Client: The target is a response regulator transcription factor from Aestuariivirga sp., or possibly one domain of it: MKRLIMIIDDDAAVRDSLSSVLSTYGYESAACSSARQALREIESARPDCIVLDVRMPEIDGLQMLEMLKRMEGAPPVVIITGHADVPMAVQAMKSGAADFLEKPVVDEDLAASIGAAISENEQTAEEPALIRTMSERFSALTPRERDVAAMVVQGYSSASIAAELSISVRTVDHHRAAILSKMQATSLPQLLRFLLLVPRRGPPAV

My starting design is an 80-residue minibinder: MVERELRLLRELIRAAGGGEEASRIERLMREIARLYRRLRDRSISREERRELIREMFRAQRALRRRGEILVDIFFELLDE

Where does it sit?

Consultant: Binder helix 3 lies across target V86, A89, M93 and F100, near acidic D99 and E102. Helices 1 and 4 reach another patch around target Q154, L192 and L196. Every structure and binding effect here, however believable, is computed rather than measured.

Client: The opening round mutates the binder with R14K and M56I. R14 has no steady target contact, and M56 rests on target M93. Does the modelled complex tighten or loosen?

Consultant: It loosens in the model, with no reliable pose to read contacts from. Branched isoleucine may fit M93 less well than flexible methionine, but either mutation could be responsible.

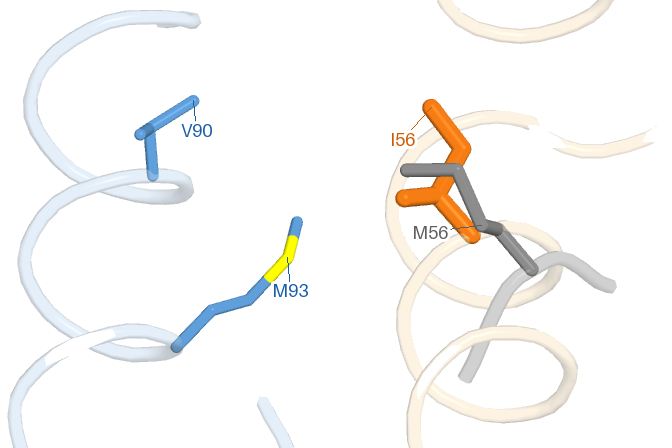
M56I near target V90 and M93, with the old side chain gray, the new one orange and target residues blue. Throughout, dashed lines are the polar contacts of just the one model drawn; the text follows the consensus of the predictions, so the two can differ.

Client: Take G17Y, I69M and E76D. Only I69 engages the target, at L196 and R200. Agree or disagree that this is predicted to bind better?

Consultant: Agree, it is predicted to, and it becomes the baseline. Y17 and M69 both meet target L196, M69 also reaches V153, and D76 grazes R200. Covering more hydrophobic surface probably outweighs losing binder L8's contacts and R50's salt bridge.

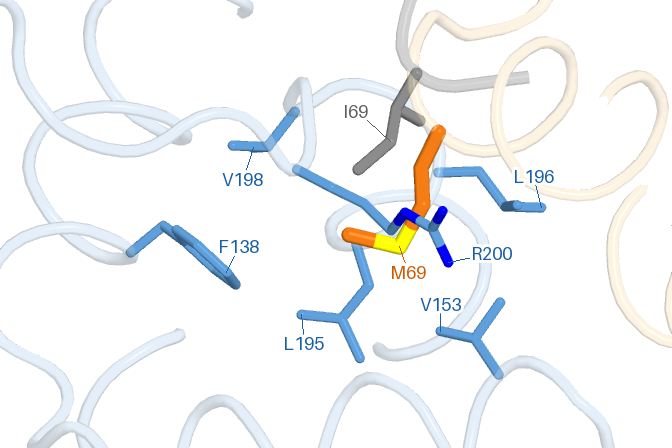
I69M among target V153, L195, L196 and R200.

Client: With R64L and R66L, is predicted binding tighter? Loop residue R64 hydrogen-bonds to the target backbone at M93 and K94, while R66 brushes L197.

Consultant: No, it is predicted to be less tight. L64 lies against target G96, and L66 makes no lasting contact. Leucine's side chain cannot donate hydrogen bonds, which may be the cost.

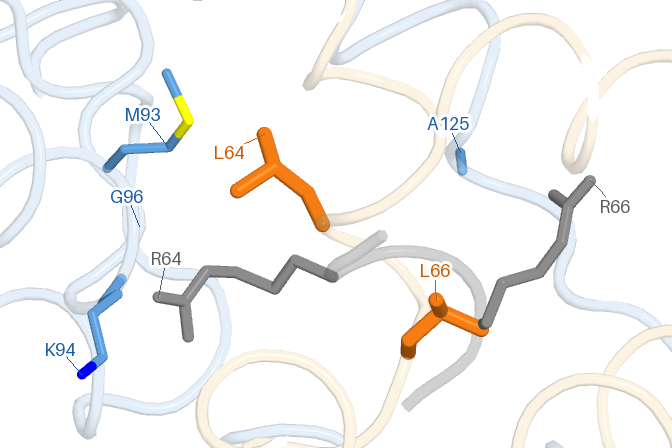
R64L and R66L, with target M93, K94, G96 and A125.

Client: Should we expect improvement from L8R and R50N? L8 is now off the target, and R50 only skims E102 and D109.

Consultant: Yes, improvement is expected, and both join the baseline. N50 hydrogen-bonds to target E102, and R8 lightly touches Q154, G155 and Y156. A short, well-placed polar group may serve E102 better than a loose arginine.

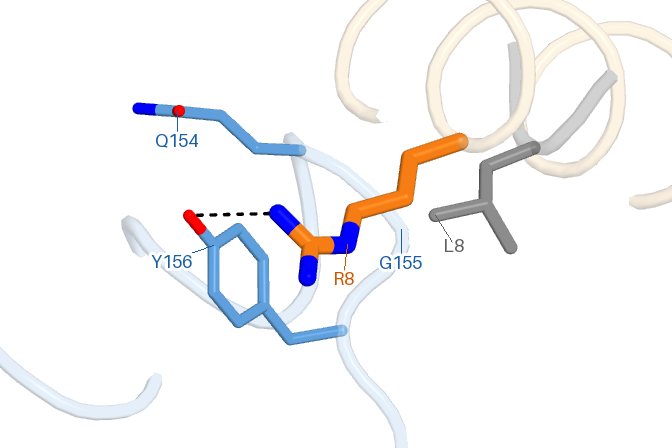
L8R beside target Q154, G155 and Y156.

Client: Do A15L, I53T and E68S strengthen modelled binding? A15 grazes target P189 and L192, I53 sits against A89 and F100, and E68 brushes L196.

Consultant: No, predicted binding weakens. L15 nestles against target L188, P189 and L192, and S68 gains P199 and a backbone hydrogen bond to L196. But smaller, polar T53 loses A89, which may outweigh those gains.

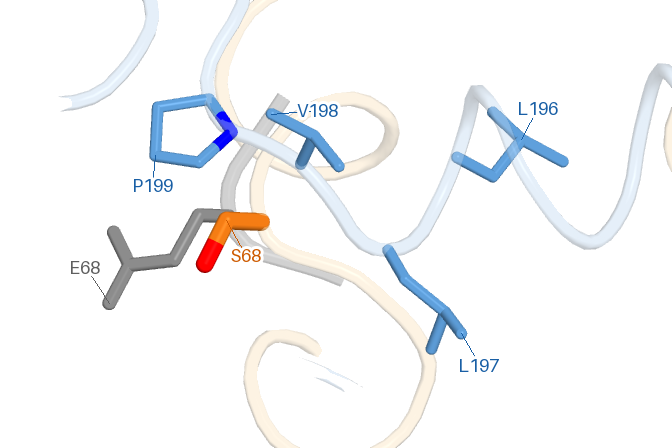
E68S near target L196, L197, V198 and P199.

Client: How about R8G, A15G and R49E? R8 and A15 make light contacts. R49 touches target A84 and V86, hydrogen-bonds to A84's backbone and pairs with E102. Is the computed complex tighter or looser?

Consultant: Looser, in the model. E49 keeps only V86 and probably repels E102. The glycines offer little contact and may also destabilize helix 1.

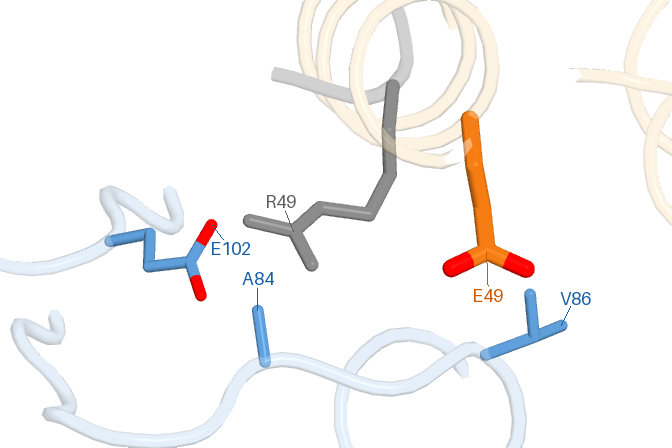
R49E with target A84, V86 and E102.

Client: Consider L12V, L35D and D72H. L12 contacts target V153 and L192, L35 has no steady partner, and D72 lies against R200. Would you agree this is expected to bind better?

Consultant: Agreed, by prediction, and all three carry forward. V12 covers target V153 and Q154, while D35 stays off the interface. H72 keeps R200, touches K94 and hydrogen-bonds to its backbone. Linking the two patches may help, though histidine's share isn't isolated.

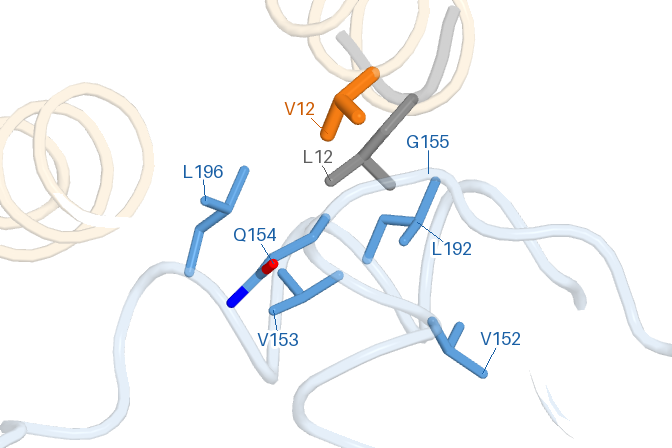
L12V among target V153, Q154, L192 and L196.

Client: Is a variant with R30D, Q60F and I73T predicted to bind more tightly? R30 is off the interface, Q60 touches target M93 and hydrogen-bonds to its backbone, and I73 rests on V153 and Q154.

Consultant: No, less tightly in the prediction. D30 remains unengaged, F60 keeps M93 without the hydrogen bond, and T73 hardly reaches its partners. Either loss could matter.

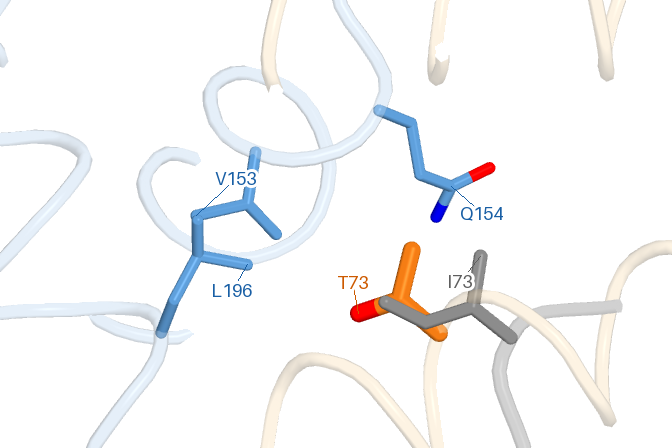
I73T facing target V153, Q154 and L196.

Client: Pair Q60F with L39A instead, where L39 contacts target V86. Should we expect improvement?

Consultant: No, expect a decline. F60 again lacks the hydrogen bond, A39 scarcely reaches V86, and binder R49 loses its salt bridge to E102. Binder Y36 and I53 gain contact with V86, apparently without compensating.

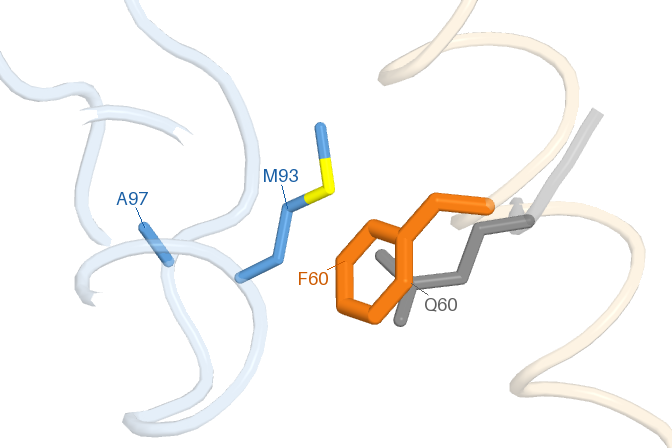
Q60F beside target M93 and A97.

Client: Do Y17F, Q60W and E80R strengthen predicted binding? Y17 lies on target R193 and L196, Q60 holds M93, and E80 hydrogen-bonds to Y156.

Consultant: No, computed binding gets weaker. F17 and W60 preserve their contacts, including the hydrogen bond to M93, but R80 lets go of Y156. That loss may explain it, or aromatic bulk may suit position 60 poorly.

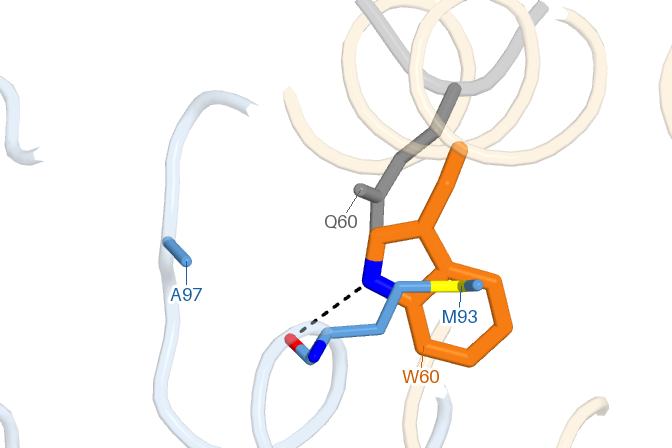
Q60W beside target M93 and A97.

Client: Do A15D, Y36W and M69K tighten or loosen the modelled complex? A15 skims target P189 and L192, Y36 covers V90, and M69 meets L196 and R200.

Consultant: Neither; modelled binding is about unchanged, so the baseline stays. D15 and W36 keep the same partners. K69 leaves R200 but retains L196 and hydrogen-bonds to the backbone of L195 and V198. Lysine's long carbon chain plausibly stands in for methionine.

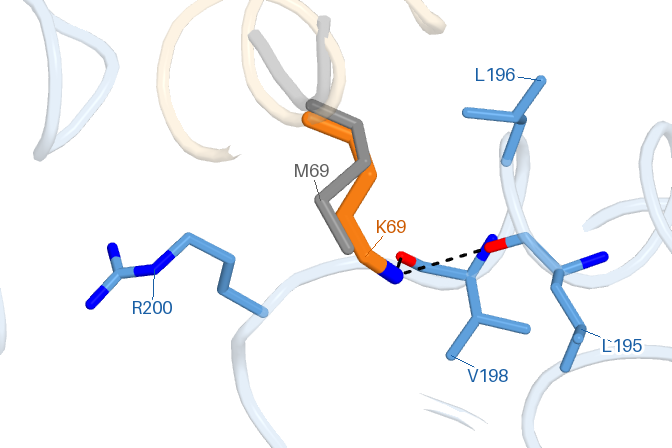
M69K among target L195, L196, V198 and R200.

Client: Take Y17W, R46K and F57I. Y17 contacts target R193 and L196, R46 pairs with E102, and F57 nestles among A92, M93 and A97 through F100. Agree that this is predicted to bind better?

Consultant: Disagree; it is predicted to bind worse. W17 keeps its partners, but K46 gives up the salt bridge and I57 loses A92, A97 and A98. Binder R61 also loses its hydrogen bond to A98. Isoleucine probably underfills the ring's pocket.

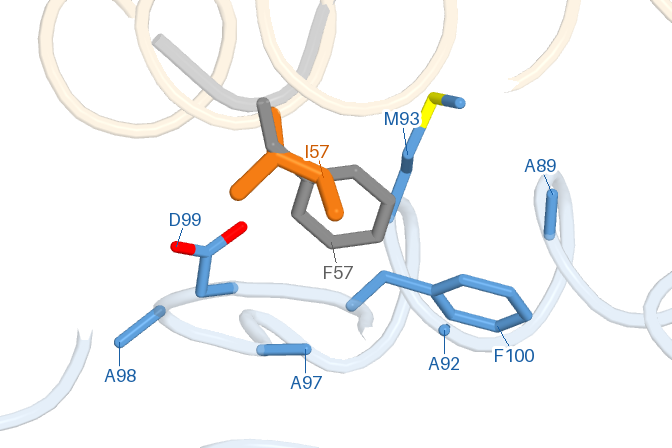
F57I among target A92, M93, A97, A98, D99 and F100.

Client: With E5K and D79T, is computed binding tighter? E5 has no steady contact, and D79 only brushes target K94.

Consultant: No, it is predicted to be about as tight, so neither is kept. K5 grazes target Y156, and T79 grazes V90 and K94. Such glancing contacts probably contribute little.

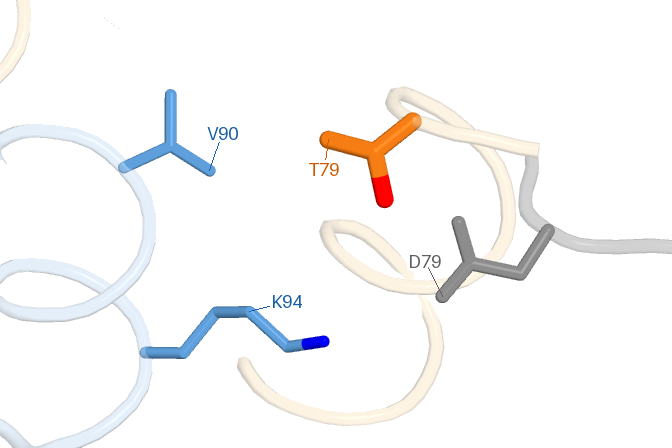
D79T near target V90 and K94, with the old binder overlaid on the new pose.

Client: Should we expect improvement from R64K, F75E and D79A? R64 now hydrogen-bonds to target Q123, F75 lies against V90 and K94, and D79 skims K94.

Consultant: No, a decline is expected. K64 loses Q123 and just brushes G96, while A79 still skims K94. E75 meets M93 and K94 but leaves V90. Putting charge on that hydrophobic surface is likely costly, and lysine offers fewer hydrogen-bonding options than arginine.

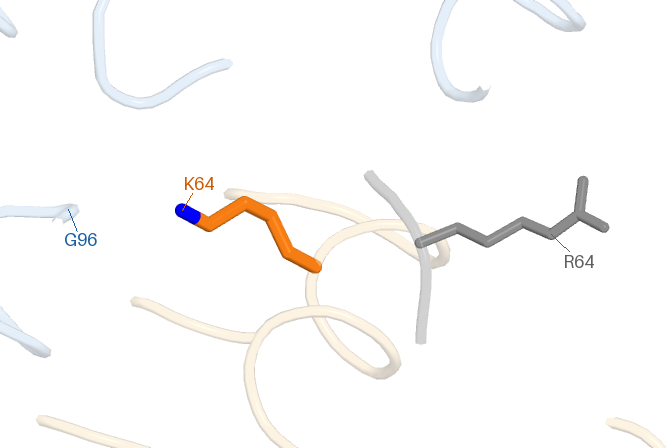
R64K near target G96, with the old binder overlaid on the new pose.

Client: Are A15Q, L39V and I73R predicted to strengthen binding? A15 grazes target P189 and L192, L39 contacts V86, and I73 covers V153 and Q154.

Consultant: No, modelled binding weakens. Q15 settles against L192 and V39 keeps V86, but R73 retains only Q154. As with threonine, a polar replacement at 73 may leave V153 poorly covered.

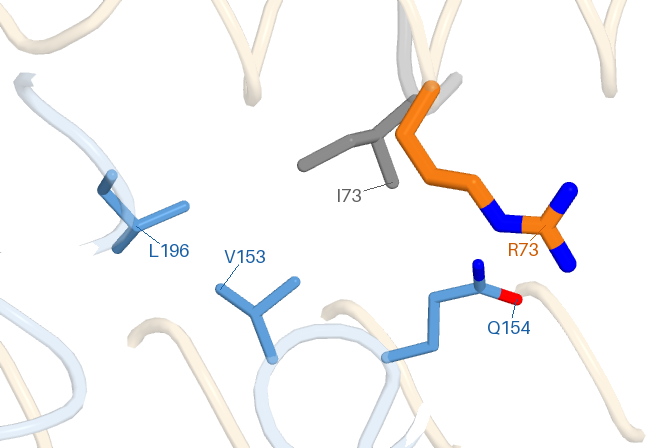
I73R facing target V153, Q154 and L196.

Client: Which design comes out best?

Consultant: The one carrying L8R, L12V, G17Y, L35D, R50N, I69M, D72H and E76D. It is predicted to bind far better than the start, with a confidently modelled interface: MVERELRRLREVIRAAYGGEEASRIERLMREIARDYRRLRDRSISREERNELIREMFRAQRALRRRGEMLVHIFFDLLDE

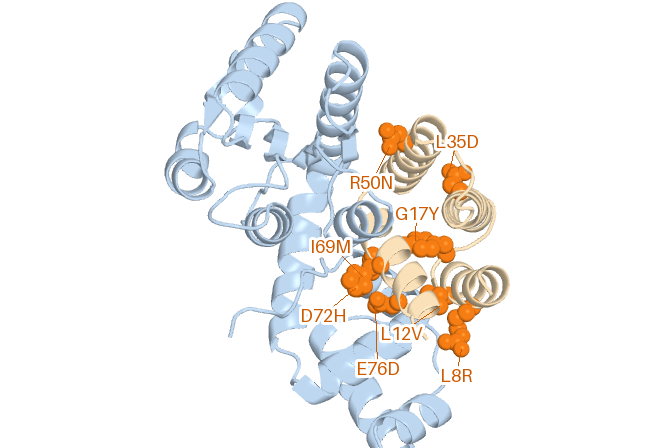
The final complex, with the target pale blue, the binder pale orange and side chains that differ from the start as orange spheres.

Client: So what does this target want?

Consultant: The mutations come in groups, so single positions are inferences. The predictions favor a hydrophobic core of binder L39, I53, M56, F57 and F75 over target V86, A89, V90, M93 and F100. On the other patch, they favor binder V12 and I73 against V153, with an aromatic at 17 and a long side chain at 69 against L196.

Around these, they favor binder R46, R49 and N50 facing target E102, R54 and R61 facing D99, and hydrogen bonds from Q60, R64, H72 and E80. Positions 5 and 79 look tolerant. The predictions disfavor shrinking core residues, acid at 49 or 75, polar residues at 53 or 73, aromatics at 60, and leucine or lysine at 64.